# Mutating a minibinder against the general stress protein CsbD

This site on CsbD, a general stress protein from Cytophagales, poses a problem of mixed chemistry. Aliphatic side chains on its β-strands lie beside an acidic loop, so a binder must cover a nonpolar surface while accommodating charges that are costly to remove from water.

Target sequence, possibly one domain of the protein: MIEVFATNIDSWSKARKVLNQIREAYPDYLANFDLEDCDKILRIETQGIKIDTKSIIRLLNEMNNEALLL

Starting minibinder, 91 residues: VPSKSPLEKMKDFVDDVENGKYKSKDEARAKLKEIANNNPLDAYDFSFYLRLLKLFFKGESYNDDGTPKPEFLKEARKAYEEGLREKRRRQ

The predicted pose of the binder on its target:
């Protein structure tokens, strides 16, 4: 399963912190950023496991970042 | 082997949009996401998928009367040709 978010993450330092938090909370989620994309894309992928998109948005919001499910 | 690649399935989706198969952008976007979730995407497939998603998200896909925008079709086919070229640039 795959879900894609547009974000306002503007540095790899912030991106790594977000990826670490996702890995800790959701060890089965494969997450990566494309910060070269103008929409600062976060991609999350799983092996058939449903992705909790609302929790991912909340996680970024708690870190003072925006996320919008595409 | 007769199976279609994910790239080809998404191109067929663009043809279905052009032919009026879907009655709204939300219906069309849901179908696109279904294709992506039922097929493993390589980097080139994902690049095309992301391009299509952004067209739907930014509201540049359907007119108020439920018809697809010509700009959507043009950008979607351009993205397909770019993805195909990158995938097959060398043998």
């Amino acid at each position: 399963m795959i879900e894609v978010f547009a974000t306002n993450i503007d540095s790899w330092s912030k991106a790594r912190k977000v990826l670490n938090q996702i890995r800790e909370a959701y060890p089965d989620y494969l997450a990566n950023f494309d910060l070269e994309d103008c929409d600062k894309i976060l991609r999350i992928e799983t092996q058939g496991i449903k992705i909790d998109t609302k929790s991912i948005i909340r996680l970024l919001n708690e870190m003072n970042n925006e996320a919008l499910l595409l | 082997v007769p199976s279609k690649s994910p790239l080809e399935k998404m191109k067929d989706f663009v043809d279905d949009v052009e032919n009026g198969k879907y009655k709204s952008k939300d219906e069309a976007r849901a179908k696109l996401k279904e294709i992506a979730n039922n097929n493993p995407l390589d980097a080139y497939d994902f690049s095309f998928y992301l391009r299509l998603l952004k067209l739907f998200f930014k509201g540049e896909s359907y007119n108020d009367d439920g018809t697809p925008k010509p700009e959507f079709l043009k950008e979607a086919r351009k993205a397909y040709e770019e993805g195909l070229r990158e995938k097959r640039r060398r043998q």

All structures and outcomes here come from a structural model and are plausible but untested predictions.

Initially, Lys33 and Asn37 on binder helix 2 hydrogen-bond to the target backbone at Leu70 and Ile2, respectively. On binder helix 3, Phe46, Leu50, Leu53 and Phe57 cover target Val4, Ile41, Arg43, Leu68 and Leu70, while binder Lys54 and Lys58 meet the acidic loop. Each round mutates the best binder so far, termed the reference.

## Round 1: K58R

Consider K58R, which is predicted to help binding. Binder Lys58 forms a salt bridge with target Asp39, and arginine keeps it. The guanidinium group may offer the carboxylate better hydrogen-bond geometry, although the unchanged contacts do not establish this. The variant becomes the reference.

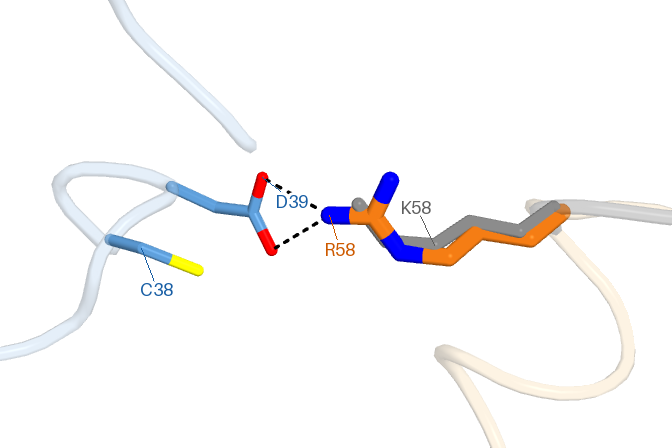
K58R near target Cys38 and Asp39, with the old side chain gray, the new one orange and target residues blue. In every panel, a dashed line is a polar contact in that particular model; the text goes by what most predictions agree on, which may be fewer bonds.

## Round 2: L50F, L53F

When L50F and L53F are assessed, the binder is predicted to underperform the reference by far. Binder Leu50 rests against target Ile41, and binder Leu53 against target Val4 and Leu70. The variant cannot be placed reliably, perhaps because the rings are too bulky for these spaces.

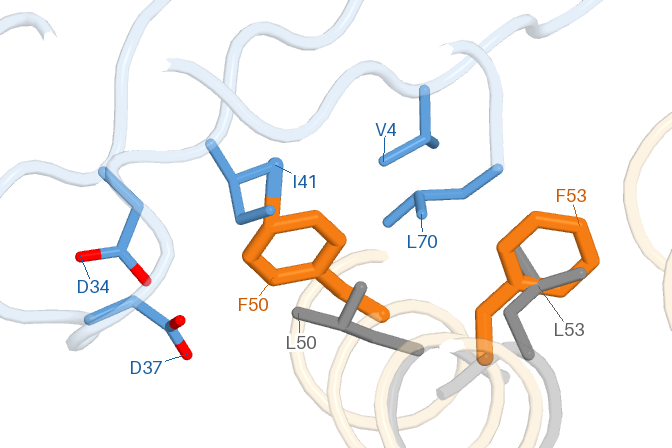
L50F and L53F near target Val4, Ile41 and Leu70.

## Round 3: N37D, F46Q, Y49Q, L50Y

The predicted effect of N37D, F46Q, Y49Q and L50Y is to reduce binding sharply. In the reference, Asn37 meets target Met1 and the Ile2 backbone. Binder Phe46 and Leu50 cover target Ile2, Val4, Ile41 and Arg43, with little help from binder Tyr49. No dependable binding mode remains, possibly because the nonpolar face becomes too polar.

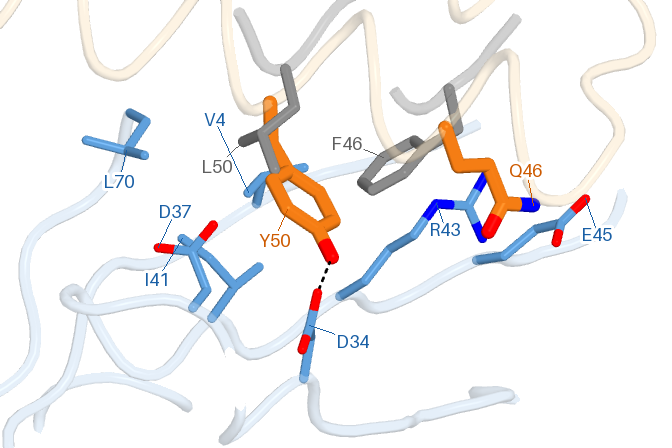
L50Y and F46Q near target Val4, Ile41 and Arg43.

## Round 4: K33L, L50G, K54I, F57P

Consider K33L, L50G, K54I and F57P, which greatly hurt modelled binding. The replaced lysines pair with target Glu3, Asp37 and Asp39, and the replaced hydrophobic residues cover target Ile41, Leu68 and Leu70. The variant's placement is uncertain. Besides removing contact surface, glycine and proline may destabilize helix 3.

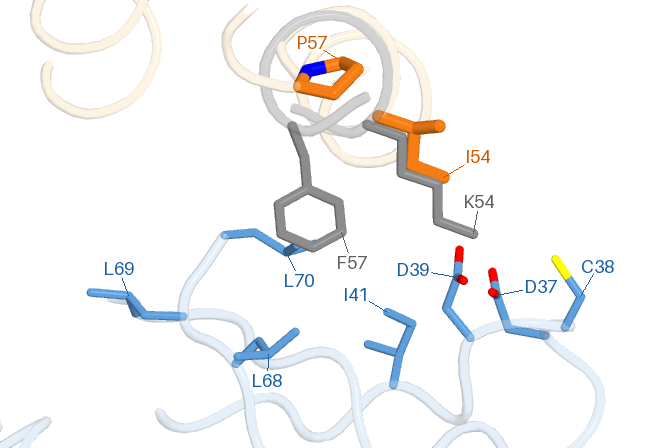
K54I and F57P, overlaid on the earlier pose, near target Asp37, Asp39 and Leu68.

## Round 5: N37V, F46E

Assessed with N37V and F46E, the binder falls far below the reference in predicted binding and has no well-defined position. Valine cannot reproduce the asparagine side chain's hydrogen bonding at target Ile2. Glutamate puts a charge where the ring covers target Ile2, Val4 and Arg43, and the nearby arginine apparently does not compensate.

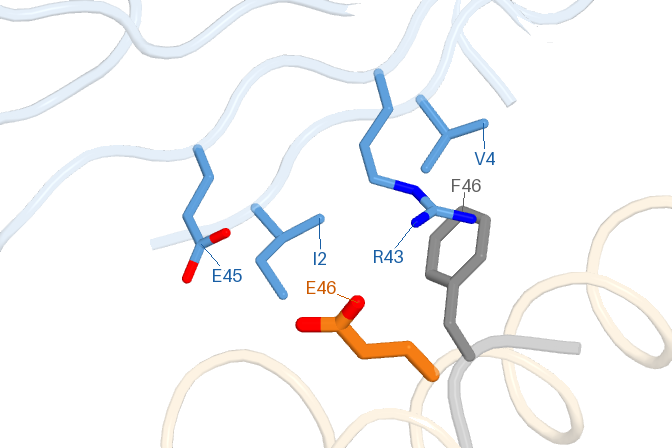
F46E near target Ile2, Val4, Arg43 and Glu45.

## Round 6: N37D, F46I, L50Y, K54A

What N37D, F46I, L50Y and K54A do is weaken predicted binding severely. Alanine cannot bridge to target Asp37 and Asp39, and the binder's partners for target Ile2, Val4 and Ile41 change simultaneously. No trustworthy complex emerges, and the loss cannot be assigned to one mutation.

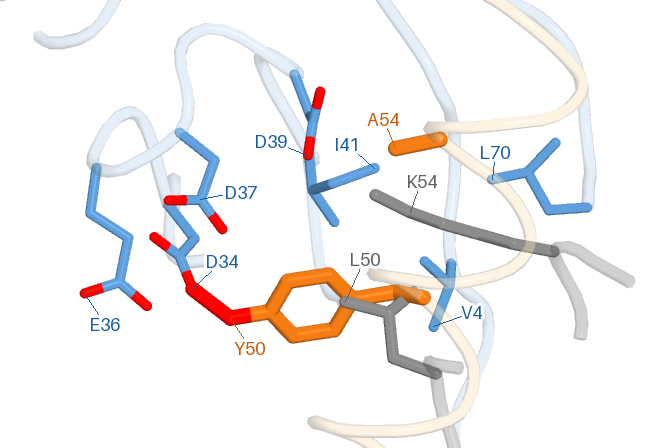
L50Y and K54A near target Asp37, Asp39 and Ile41.

## Round 7: A36M, L50I

Next come A36M and L50I, which are predicted to hurt binding greatly. Binder Ala36 grazes target Ile2, whereas methionine finds no lasting partner. At binder position 50, isoleucine contacts target Val4 instead of Ile41. Its β-branched shape may fit less well than leucine, but Met36 could also be responsible.

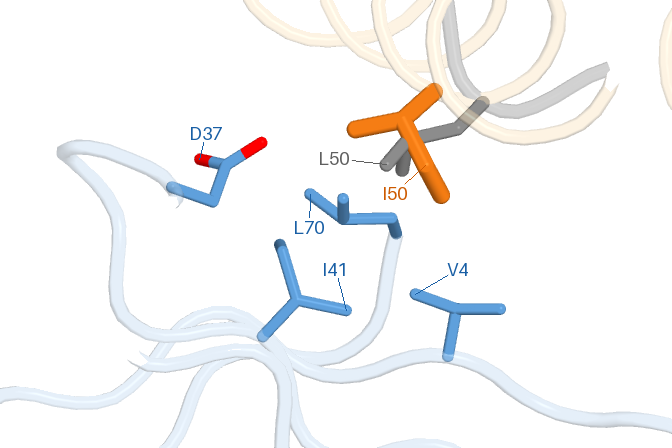
L50I near target Val4 and Ile41.

## Round 8: K33M, Y49L, K54Q, F57S

On assessment of K33M, Y49L, K54Q and F57S, the binder is predicted to underperform the reference. Binder Met33 loses the salt bridge to target Glu3 and the bond to the Leu70 backbone, though binder Arg29 now bonds to that backbone. Binder Gln54 holds target Asp37 and Asp39 through neutral hydrogen bonds. Binder Ser57 only brushes target Leu70, and position 49 loses its light contact. The substitute hydrogen bonds may limit the damage.

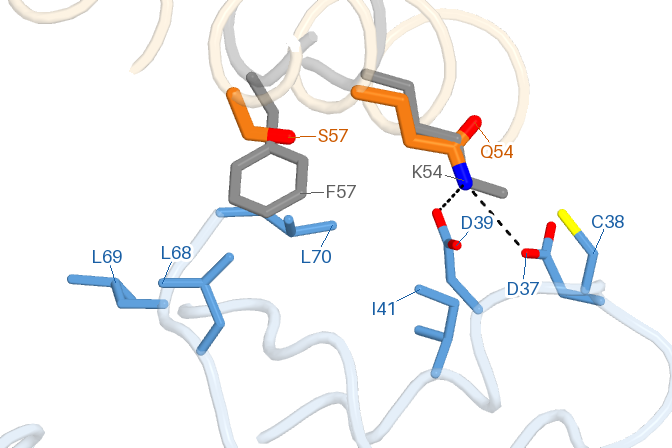
K54Q and F57S near target Asp37, Asp39, Leu68 and Leu70.

## Round 9: K33W, N37Y, F46Q, Y49L

The computed effect of K33W, N37Y, F46Q and Y49L is a large drop in binding, with no reliable docking arrangement. Bulky aromatics replace the polar partners of target Glu3 and the Ile2 and Leu70 backbones, and the ring over target Val4 and Arg43 disappears. Either change could contribute.

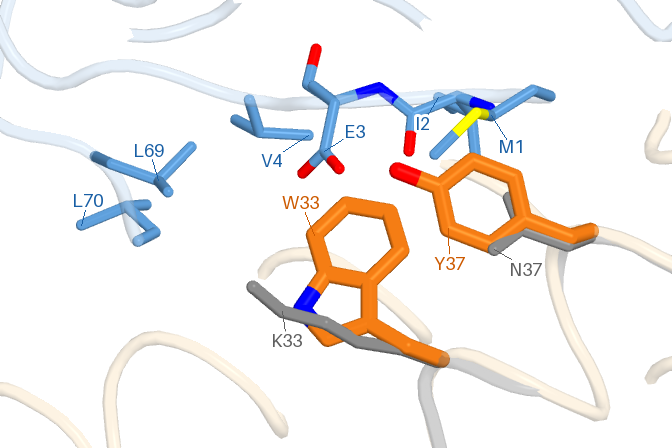
K33W and N37Y, overlaid on the earlier pose, near target Ile2, Glu3 and Leu70.

## Round 10: Y44E, F57M

Consider Y44E and F57M, which help predicted binding. Binder Met57 lies against target Leu68 and Leu70, as phenylalanine does, and its flexible chain may fit them better. Binder position 44 has no persistent target contact before or after, but an indirect contribution is possible. Both mutations enter the reference.

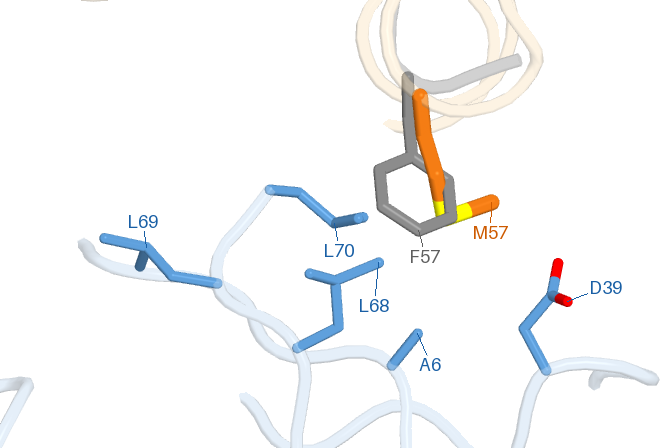
F57M near target Ala6, Leu68 and Leu70.

## Round 11: A36F, F46Y, M57F, R58I

Assessed with A36F, F46Y, M57F and R58I, the binder trails the reference widely in predicted binding, and its placement is unresolved. Isoleucine cannot keep the salt bridge to target Asp39, while bulk is added near target Ile2 and a hydroxyl near Val4 and Arg43. The methionine against target Leu68 and Leu70 also reverts, so the causes cannot be separated.

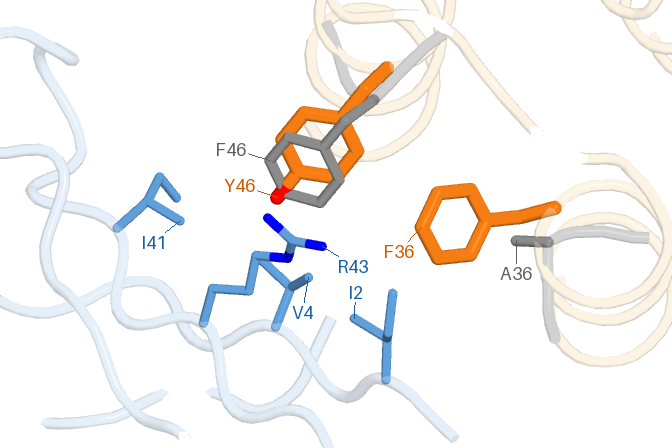
F46Y and A36F near target Ile2, Val4 and Arg43.

## Round 12: K33F

What K33F does is reduce predicted binding steeply. Binder Lys33 hydrogen-bonds to the backbone of target Leu70, whereas phenylalanine leans on target Met1 and Glu3. This single mutation suggests that added packing is a poor substitute for a charged hydrogen-bond donor here.

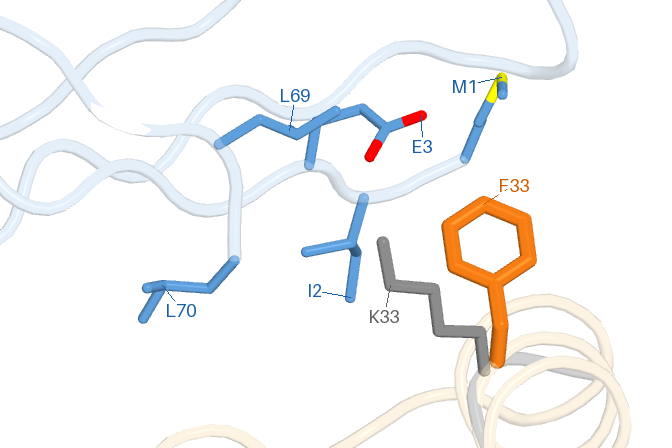
K33F near target Met1, Glu3 and Leu70.

## Round 13: S3L, D12E, P40N, G83I

Next come S3L, D12E, P40N and G83I, which are predicted to help binding. Binder positions 3 and 40 lie in loops, 12 in helix 1 and 83 in helix 4. None engages the target consistently before or after, so contacts do not explain the gain. Replacing a helical glycine might steady the fold, but that change is not isolated. All four are carried forward.

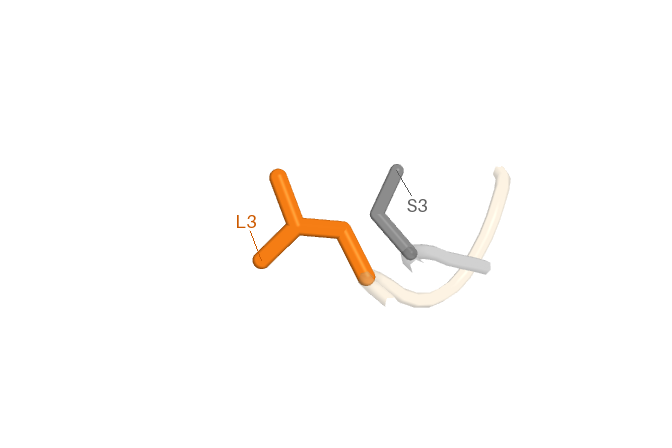
S3L, with no target residue close enough to be drawn.

## Round 14: K33R, N37D, L50I, K54R

When K33R, N37D, L50I and K54R are assessed, the binder is predicted to underperform the reference by far. Bonds to the target Ile2 and Leu70 backbones survive, as do salt bridges to target Asp37 and Asp39, and binder Ile50 reaches target Val4 as well as Ile41. However, binder Arg33 lacks the bridge to target Glu3, and binder Arg54 lacks lysine's packing against target Asp39 and Ile41. Even conservative exchanges appear to disturb the fit.

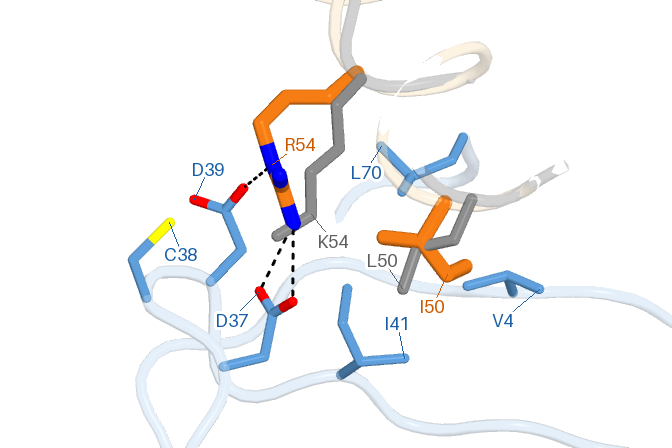
K54R and L50I near target Val4, Asp37, Asp39 and Ile41.

## Round 15: R29L, N37F, F46W, K54H

The modelled effect of R29L, N37F, F46W and K54H is much weaker binding, without a credible bound geometry. Binder Arg29 only skims target Leu70, so the likelier causes lie elsewhere: loss of the amide at target Ile2, a larger ring over target Val4, or a short, mostly neutral histidine facing the acidic loop.

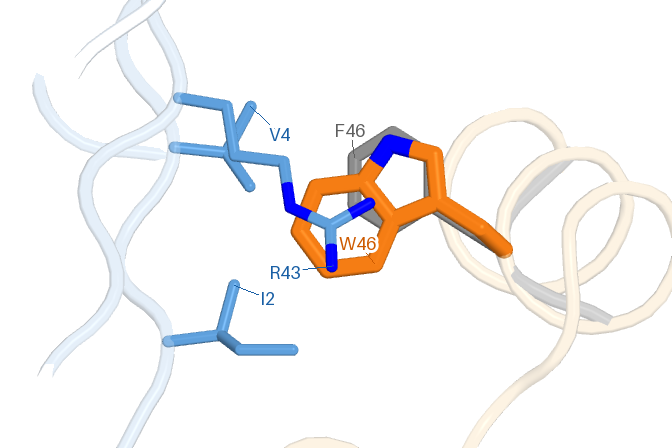
F46W, overlaid on the earlier pose, near target Ile2, Val4 and Arg43.

## Round 16: K33Q, N37S, F46D, K54G

Consider K33Q, N37S, F46D and K54G, which severely hurt predicted binding and leave the orientation uncertain. Target Glu3, Asp37 and Asp39 lose their lysine partners, the side chain at target Ile2 shortens, and a carboxylate replaces the ring over target Val4. The shift toward negative charge probably suits this acidic site poorly.

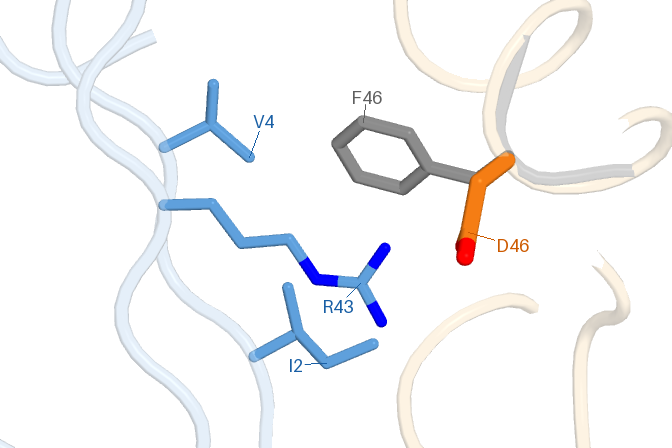
F46D, overlaid on the earlier pose, near target Ile2, Val4 and Arg43.

## Round 17: N37G, F46S, L53M, K54Q

Assessed with N37G, F46S, L53M and K54Q, the binder falls far short of the reference in predicted binding. It also sits differently. Binder Ser46 meets target Asn8 instead of Val4 and Arg43, and binder Gln54 leaves the acidic loop for target Leu68. Binder Gly37 and Met53 make only glancing contacts. The original side chains may jointly set the binder's orientation.

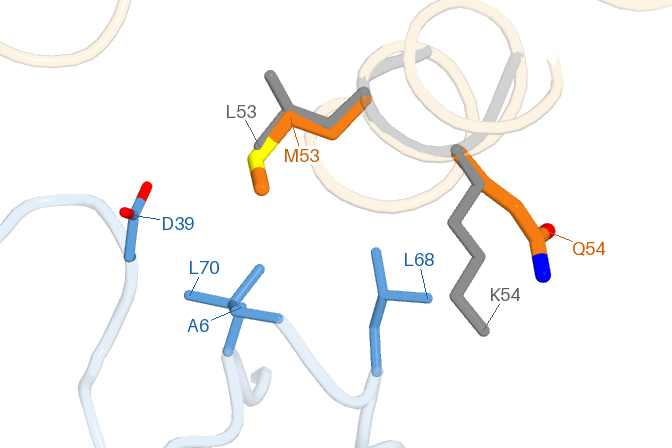
K54Q and L53M near target Ala6, Asp39, Leu68 and Leu70, with the earlier binder overlaid on the variant's pose.

## Round 18: K33F, N37F

What K33F and N37F do is lower predicted binding drastically. Neither ring can supply the hydrogen bonds to the target Leu70 and Ile2 backbones or the salt bridge to target Glu3, and no convincing complex forms. Since K33F is already damaging alone in round 12, the share due to N37F is unknown.

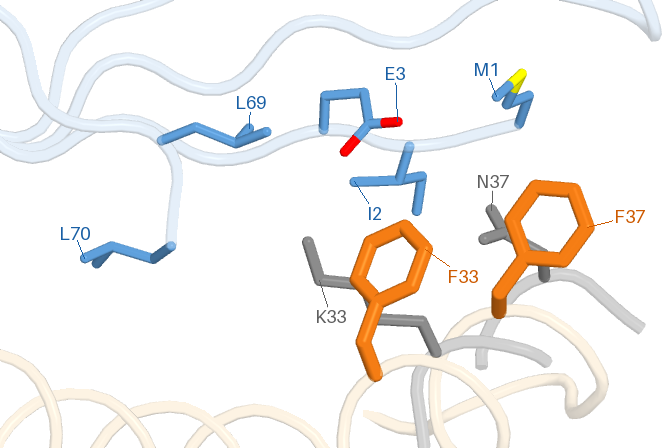
N37F and K33F near target Met1, Ile2, Glu3 and Leu70.

## Round 19: M57F, R58M

Consider M57F and R58M, which are predicted to hurt binding greatly. Binder Met58 rests against target Asp39 and Leu70 but forms no salt bridge, and binder position 57 loses its hold on target Leu68 and Leu70. Phenylalanine makes those contacts in earlier designs, so its disengagement probably depends on context, perhaps the missing charge beside it. The reference is unchanged.

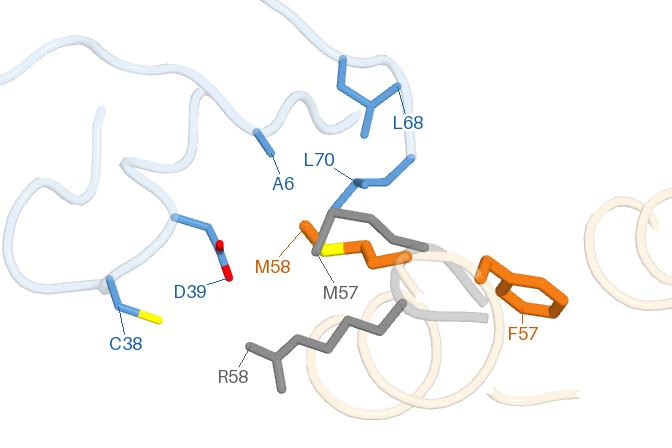
M57F and R58M near target Asp39, Leu68 and Leu70.

## The design with S3L, D12E, P40N, Y44E, F57M, K58R and G83I

The best design is the variant from round 13, which includes the mutations from rounds 1 and 10. It is predicted to bind far better than the starting minibinder, and its interface is modelled with confidence.

Final sequence: VPLKSPLEKMKEFVDDVENGKYKSKDEARAKLKEIANNNNLDAEDFSFYLRLLKLFMRGESYNDDGTPKPEFLKEARKAYEEILREKRRRQ

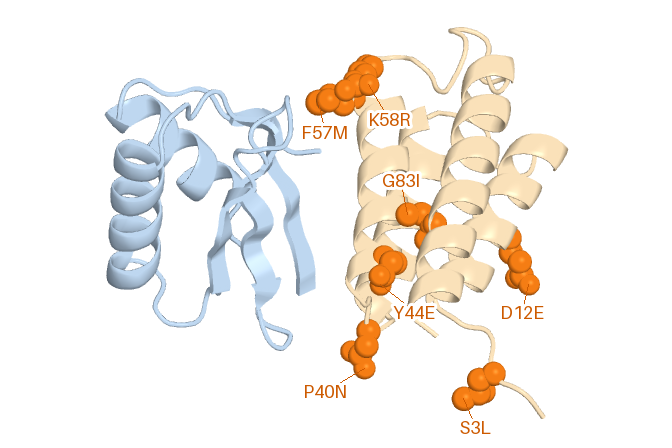
The final complex, with the target pale blue, the binder pale orange and side chains that differ from the start as orange spheres.

## What the target wants from a binder

The predictions favor a nonpolar center flanked by specific polar contacts. On binder helix 2, they favor Lys33 to pair with target Glu3 and bond to the Leu70 backbone, and the small amide of Asn37 to meet target Met1 and the Ile2 backbone.

On binder helix 3, they favor Phe46 over target Val4 and Arg43, leucines at 50 and 53 against target Ile41, Val4 and Leu70, and a flexible methionine at 57 beside target Leu68 and Leu70. The acidic loop is best served by positive charge, with binder Lys54 bridging target Asp37 and Asp39 and binder Arg58 pairing with Asp39. Only positions 33 and 58 are tested singly, so the other preferences are inferred from combinations. Mutations away from the interface can also improve predicted binding.

The predictions disfavor hydrophobic replacements for the polar anchors, polar or charged groups in the nonpolar center, larger or β-branched substitutes for the central leucines, and glycine or proline within helix 3.